# Fitting a nanobody to a DUF6471 protein

Our target is a DUF6471 domain-containing protein from Paraburkholderia caribensis: MTKTSSSGNSSEYELTARLLLKKQLLEHKITYKELSARLARKGIQESPRTIAQKLMRGRFQMAFFLQCMRAIGVEKVTLQCVPIEEEEDGELVENQ

And here is our starting nanobody: QVQLVESGGGLVQAGDSLRLSCAASGRTFRASSMGWFRQAPGKERERVASIHNLVGFIDYADSVKGRFTISRDNAKRTLYLQMNTLKPEDTAVYYCAARTWSGRDYWGQGTQVTVSS

Computed backbone of the complex, before any changes:
């Protein structure tokens, strides 16, 4: 499957974190430049370049996510967590 | 093991619509992402559309934006690709794919779509 990120930074959890933040920004029509400006007005120094790097890696802290939500005016985020993987009936762990 | 089965391909004329279906197992349907890929003869396989199953983020290849729509039916464990305004250049074998949370990829066997002018 073709991933949406470059090789070397792709774990599915990092991708999920990136997409969570990216989706919020796209839904509110906030560019990285605008997010940077809004964060700065709240005393948080993050350049547009640094924001882009954080999203690319998907390793930003949850605290940064919350700061972004406050900056764009989002008070509630509902998150469905990663499903617990289980073996299907009759399926064994055959592949590594 | 068969984890994904595509259906709905066929021969159609330019301008027609076609809907592809991908029946998934519980494992592949609960994967981190699912998508549609296609491969025309003599060409490399290319991504057509993908959806992140948890976040719902959808991405399309530029060549299909505005014409194709990916969707999921949770009750039927089925991924769909609605293909409108089909063009001869859309002719390919279309594959359903899923990537698990551990990064393993599953592929269907493919379904042929042929669009005649």
């Amino acid at each position: 499957m073709t991933k949406t990120s470059s090789s070397g930074n792709s774990s599915e959890y990092e991708l999920t974190a990136r997409l969570l933040l990216k989706k919020q920004l796209l839904e509110h029509k906030i560019t990285y430049k605008e997010l940077s400006a809004r964060l700065a007005r709240k005393g948080i120094q993050e350049s547009p370049r640094t924001i882009a790097q954080k999203l690319m890696r998907g390793r930003f802290q949850m605290a940064f996510f919350l700061q972004c939500m406050r900056a764009i005016g989002v008070e509630k985020v509902t998150l469905q967590c990663v499903p617990i993987e289980e073996e299907e009936d009759g399926e064994l762990v055959e592949n590594q | 093991q068969v984890q994904l089965v595509e259906s709905g391909g066929g021969l159609v004329q330019a301008g027609d619509s076609l809907r592809l279906s991908c029946a998934a197992s519980g494992r592949t349907f609960r994967a981190s992402s699912m998508g549609w890929f296609r491969q025309a003869p003599g060409k490399e396989r290319e991504r057509v559309a993908s959806i992140h199953n948890l976040v719902g983020f959808i991405d399309y290849a530029d060549s299909v934006k505005g014409r194709f729509t990916i969707s999921r039916d949770n009750a039927k464990r089925t991924l769909y690709l609605q293909m409108n305004t089909l063009k001869p250049e859309d002719t390919a074998v279309y594959y359903c794919a899923a990537r698990t949370w551990s990064g393993r990829d599953y592929w269907g066997q493919g379904t042929q779509v042929t669009v005649s002018s």

The site combines a helical face of the target, running through E12, T16, L19 and K23, with a stretch around Q80 to P83 and the acidic residues beyond it. The binder's CDR2 lies along the helix and reaches Q80, CDR3 sits by E12, and CDR1 meets P83. Numbering is sequential along each chain, with no antibody scheme.

Every structure and outcome here is computed rather than measured. We compare each mutant with the best design so far, the template. Mutations are always in the binder, and the residues they contact belong to the target.

## 1. R27K and V55E

This pair is predicted to destabilize the complex. In the template, R27 forms a salt bridge with E87, while V55 rests against L19, L20 and K23. The mutant has no reliable placement, so we cannot read new contacts. Putting a charge beside those leucines may be costly, though either mutation could be responsible.

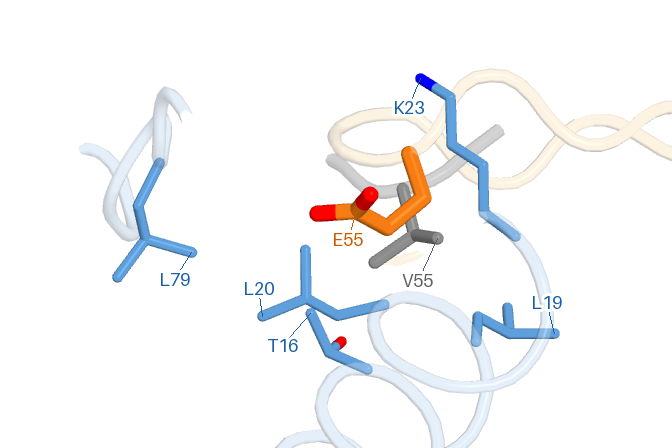
V55E near target L19, L20 and K23, with the old side chain gray, the new one orange and target residues blue. The close-ups each come from a single predicted structure, whose polar contacts are dashed; only those that persist from model to model count as bonds in the text.

## 2. R30W and L54M

These likely make a far tighter binder. Where R30 met only P83, the broad tryptophan ring covers Q80, V82, P83 and E86. M54 trades leucine's contacts along Q80 to V82 for T16 and L79, and forms a backbone-to-backbone hydrogen bond with Q80. The binder shifts, and its framework R77 gains a salt bridge to E86. We cannot divide the credit, and both mutations enter the template.

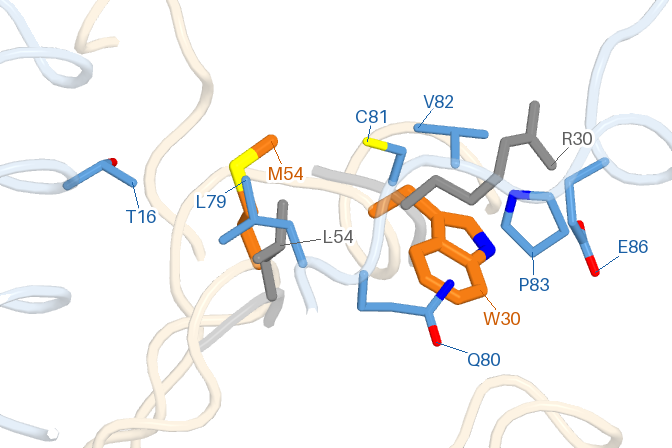
R30W and L54M with target T16, L79, Q80, V82, P83 and E86.

## 3. R99K and Y106E

Following these mutations, predicted binding is about unchanged. Lysine keeps arginine's positive charge and its contact with E12. Y106 only grazed E94, so little seems lost when glutamate finds no lasting partner. We keep the template.

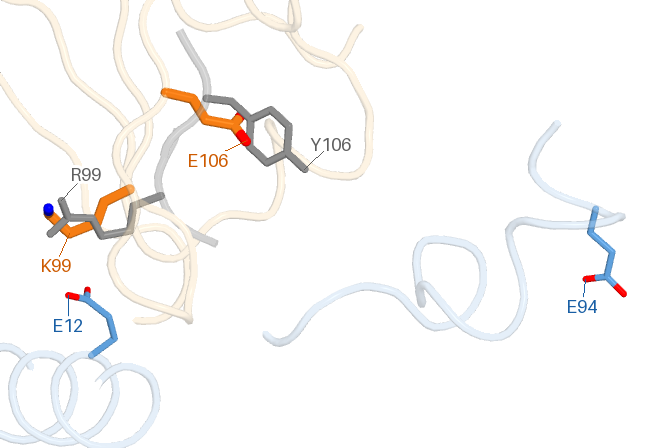
R99K and Y106E with target E12 and E94.

## 4. G103L and Y106A

With this pair, the binder likely ranks below the template. L103 reaches G8 and E12, where glycine hardly made contact, and A106 gives up the faint touch on E94. Since position 106 just tolerated a change, I suspect the leucine, a greasy group in a polar spot.

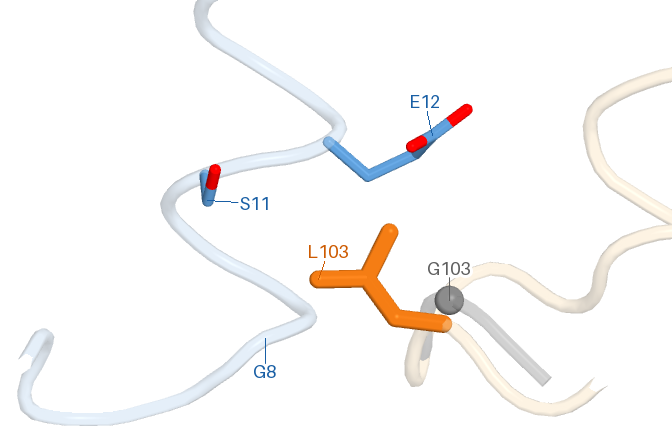
G103L beside target G8, S11 and E12.

## 5. V55D and G103R

This form is predicted to grip the target far less tightly, and no dependable arrangement emerges. Aspartate brings charge to valine's place against L20 and K23, while arginine adds bulk where glycine skimmed E12. Each has an opposite charge nearby, but evidently that is not enough.

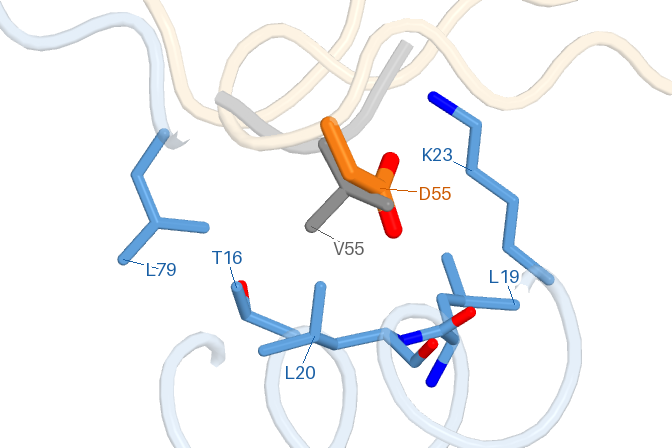
V55D, laid onto the earlier design's pose, near target L19, L20 and K23.

## 6. F57Y and S102G

The way I read the prediction, these are a non-event for binding. Tyrosine keeps phenylalanine's contacts with L19, K22, K23 and L26, as a similar ring might. Position 102 swaps a brush with E94 for one with G8 and N9. The binder's H52 loses T16, and its V55 stops resting on K23, without apparent net cost.

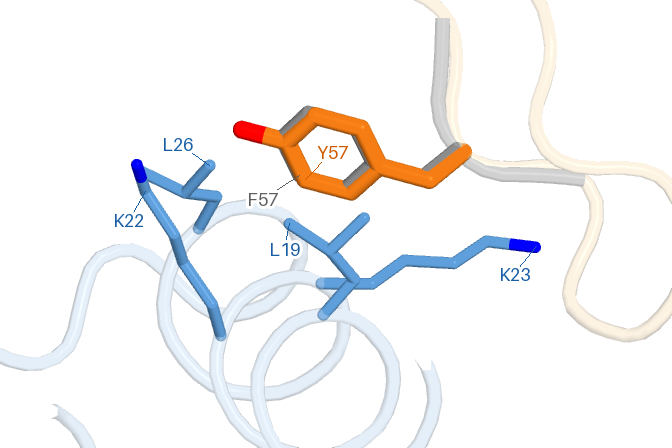
F57Y against target L19, K22, K23 and L26.

## 7. W30S and W101F

These greatly destabilize the modelled complex. Of tryptophan's broad patch, S30 retains only V82, and F101 keeps E12 and Y13 but no longer reaches T16. The binder moves, its H52 loses the hydrogen bond to T16, and its R77 switches from E86 to E85. Both side chains shrink, so lost surface is a plausible cause.

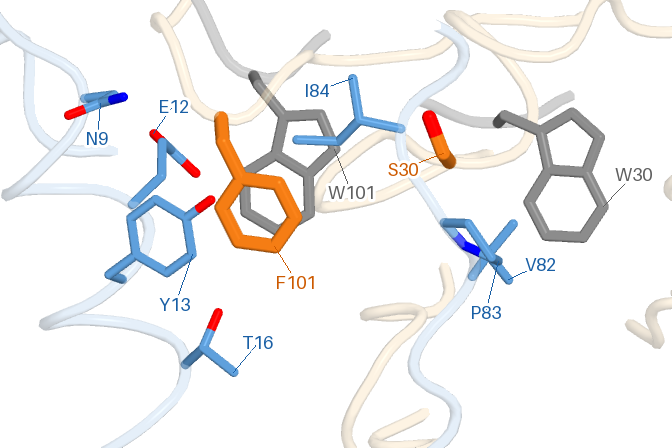
W101F and W30S with target E12, Y13, T16, V82 and P83.

## 8. V55W and T100N

This pair likely makes a far looser binder, with no trustworthy position on the target. T100 was only marginally touching E12 and E94, which points toward position 55. Tryptophan is hydrophobic, but may be too large for valine's place against L20 and K23.

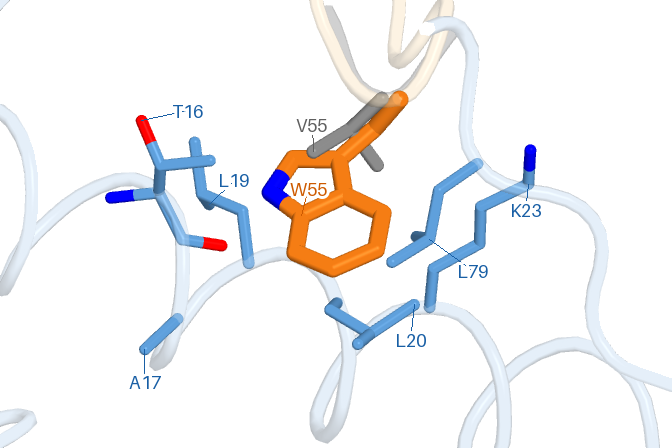
V55W near target T16, L19, L20 and K23.

## 9. M54F and G103K

Following these mutations, the complex shows severely impaired predicted binding. F54 keeps methionine's contacts and adds packing against Q80 and C81. K103, unlike glycine, hydrogen-bonds to the S10 backbone and lies against S11 and E12. Yet the binder's H52 loses T16, and its V55 loses packing with K23. Mutant 6 tolerated those same losses, so the contacts do not explain this drop.

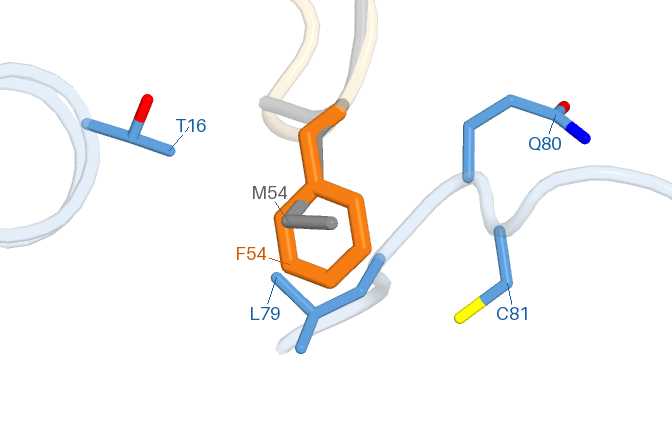
M54F with target T16, L79, Q80 and C81.

## 10. H52N and G103S

With these, the binder likely ranks above the template. Asparagine preserves histidine's hydrogen bond to T16 and its contact with L19, though it no longer leans on T16. Serine turns glycine's slight contact into hydrogen bonds with S11 and E12. A small hydroxyl plausibly suits this polar spot, although neither mutation is tested alone. We carry both forward.

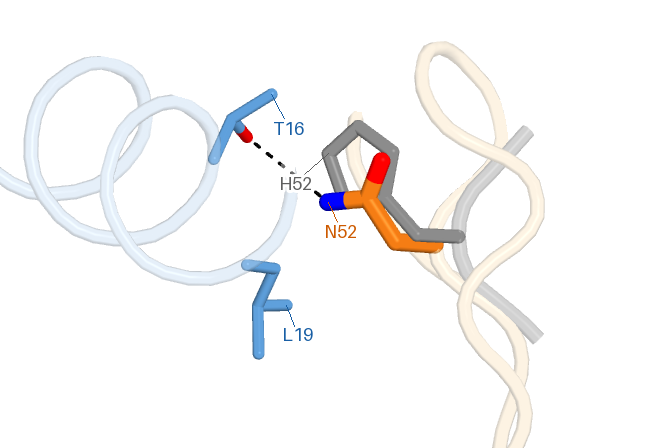
H52N beside target T16 and L19.

## 11. W30S and M54A

This form is expected to grip far less tightly. S30 holds only P83 from tryptophan's patch. A54 keeps the backbone hydrogen bond to Q80 but cannot reach T16 or L79. The binder shifts and loses the salt bridge from its R77 to E86. That backbone bond apparently cannot make up for the missing side chains.

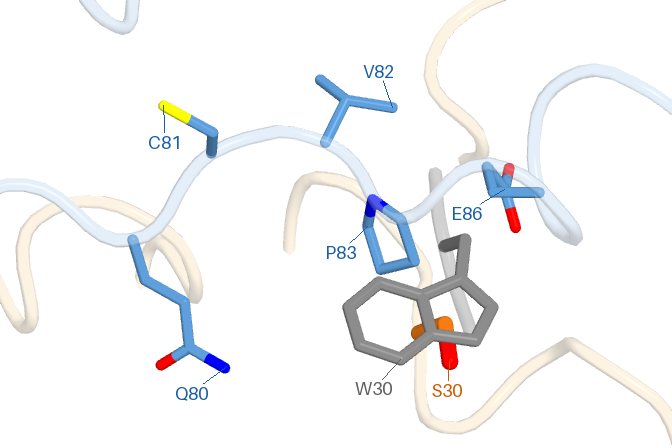
W30S by target Q80, V82, P83 and E86.

## 12. N53I and F57W

As I read the prediction, this pair is a gain for binding. I53 skims Q80 just as asparagine did, and W57 meets the same L19, K22, K23 and L26 as phenylalanine. The binder's S32 also settles against E12. The larger ring may cover the leucines and lysine stems more fully, but the contacts leave the cause open. Both mutations join the template.

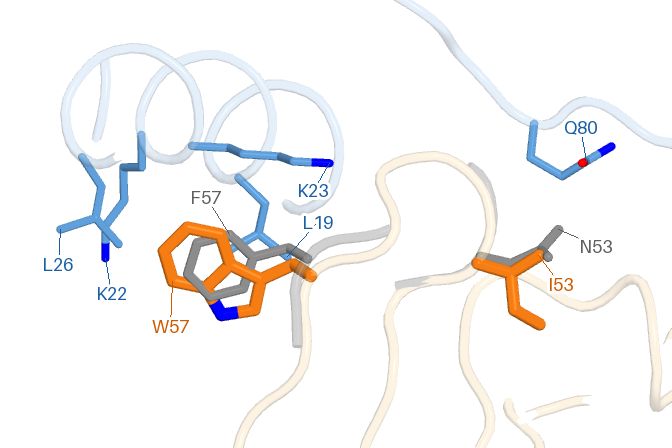
F57W and N53I with target L19, K22, K23, L26 and Q80.

## 13. R27N and S103D

These are predicted to destabilize the complex severely, leaving no credible binding geometry. In the template, R27 makes a backbone hydrogen bond with E88, and S103 hydrogen-bonds to S11, E12 and the G8 backbone. Aspartate may be repelled by E12, and losing arginine removes a positive charge near an acidic stretch.

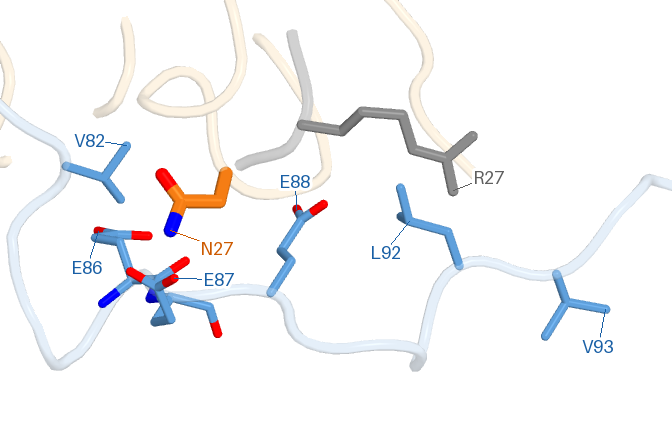
R27N, laid onto the earlier design's pose, near target E86, E87 and E88.

## 14. S32Y and N52R

These likely make a much looser binder. Y32 still meets E12 and R52 still meets L19, but the hydrogen bond to T16 is gone. Elsewhere in the binder, V55 loses packing with K23, R99 leaves E12, and S103 loses its bond to S11. The larger side chains may be crowding their neighbors off the helix.

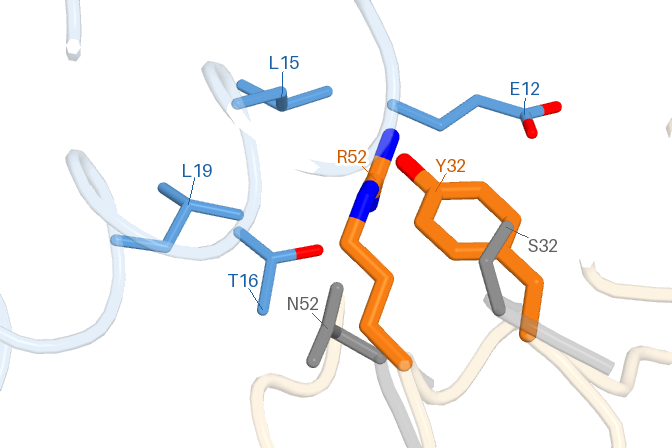
N52R and S32Y with target E12, T16 and L19.

## 15. G26P and R99E

Following this pair, predicted binding is badly impaired. P26 loses glycine's fleeting contact with E88. E99 stays beside E12, now setting negative against negative, which probably hurts. The binder shifts, gaining contacts with M1 but losing the salt bridge from its R77 to E86.

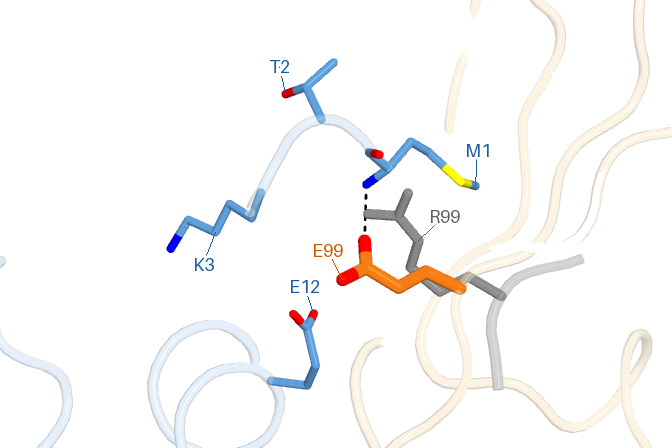
R99E near target M1 and E12.

## 16. W30L and W57I

With these, the binder likely ranks far below the template. L30 scarcely reaches P83 and loses the rest of tryptophan's patch, while I57 keeps L19 and K23 but gives up K22 and L26. Again the binder shifts and its R77 leaves E86. Hydrophobicity alone seems a poor substitute for broad rings.

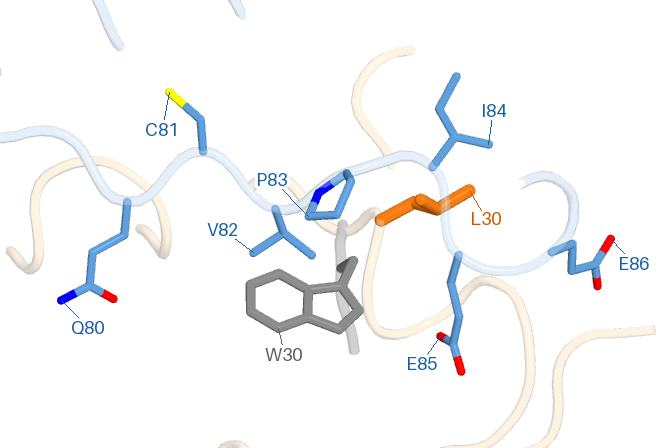
W30L by target Q80, V82, P83 and E86.

## 17. T100G and S102Q

This form is predicted to grip about as tightly as the template. G100 brushes E12 as threonine did, and Q102 leaves serine's light contact with G8 and N9 to rest against E94. Both positions look peripheral, and the template stands.

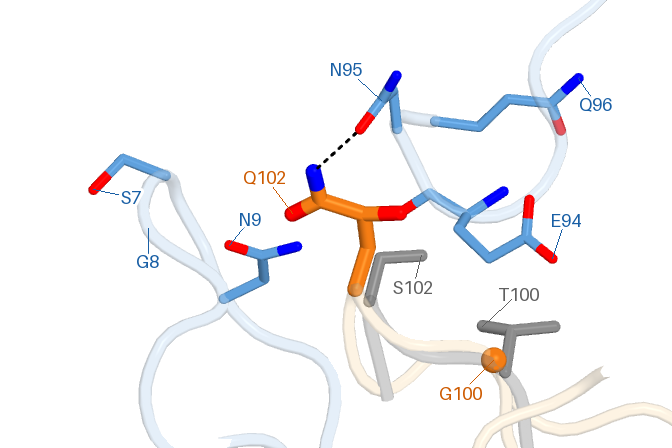
S102Q and T100G with target G8, N9 and E94.

## What this target wants

Our best design is mutant 12: QVQLVESGGGLVQAGDSLRLSCAASGRTFWASSMGWFRQAPGKERERVASINIMVGWIDYADSVKGRFTISRDNAKRTLYLQMNTLKPEDTAVYYCAARTWSSRDYWGQGTQVTVSS

It carries R30W, H52N, N53I, L54M, F57W and G103S. Its interface is confidently modelled, and its predicted binding is far better than at the start.

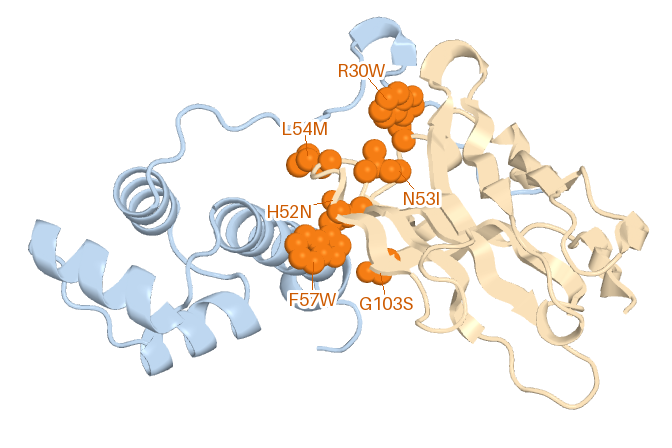
The final complex, with the target pale blue, the binder pale orange and side chains that differ from the start as orange spheres.

Remembering that the mutations came in pairs, the predictions favor broad aromatic side chains: binder W30 over target Q80 to E86, W57 over L19 to L26, and W101 against E12, Y13 and T16. They favor flexible M54 reaching target T16 and L79, and compact, hydrophobic V55 against L20 and K23. Small polar groups suit position 52, facing target T16, and position 103, facing S11 and E12. Positive charge suits position 99 beside target E12, and R77 beside E86. Binder positions 100, 102 and 106 appear more forgiving.

The predictions disfavor shrinking W30, putting charge or bulk at 55 or 103, enlarging 32 and 52 together, and bringing acids toward target E12. Extra contacts alone do not ensure better predicted binding.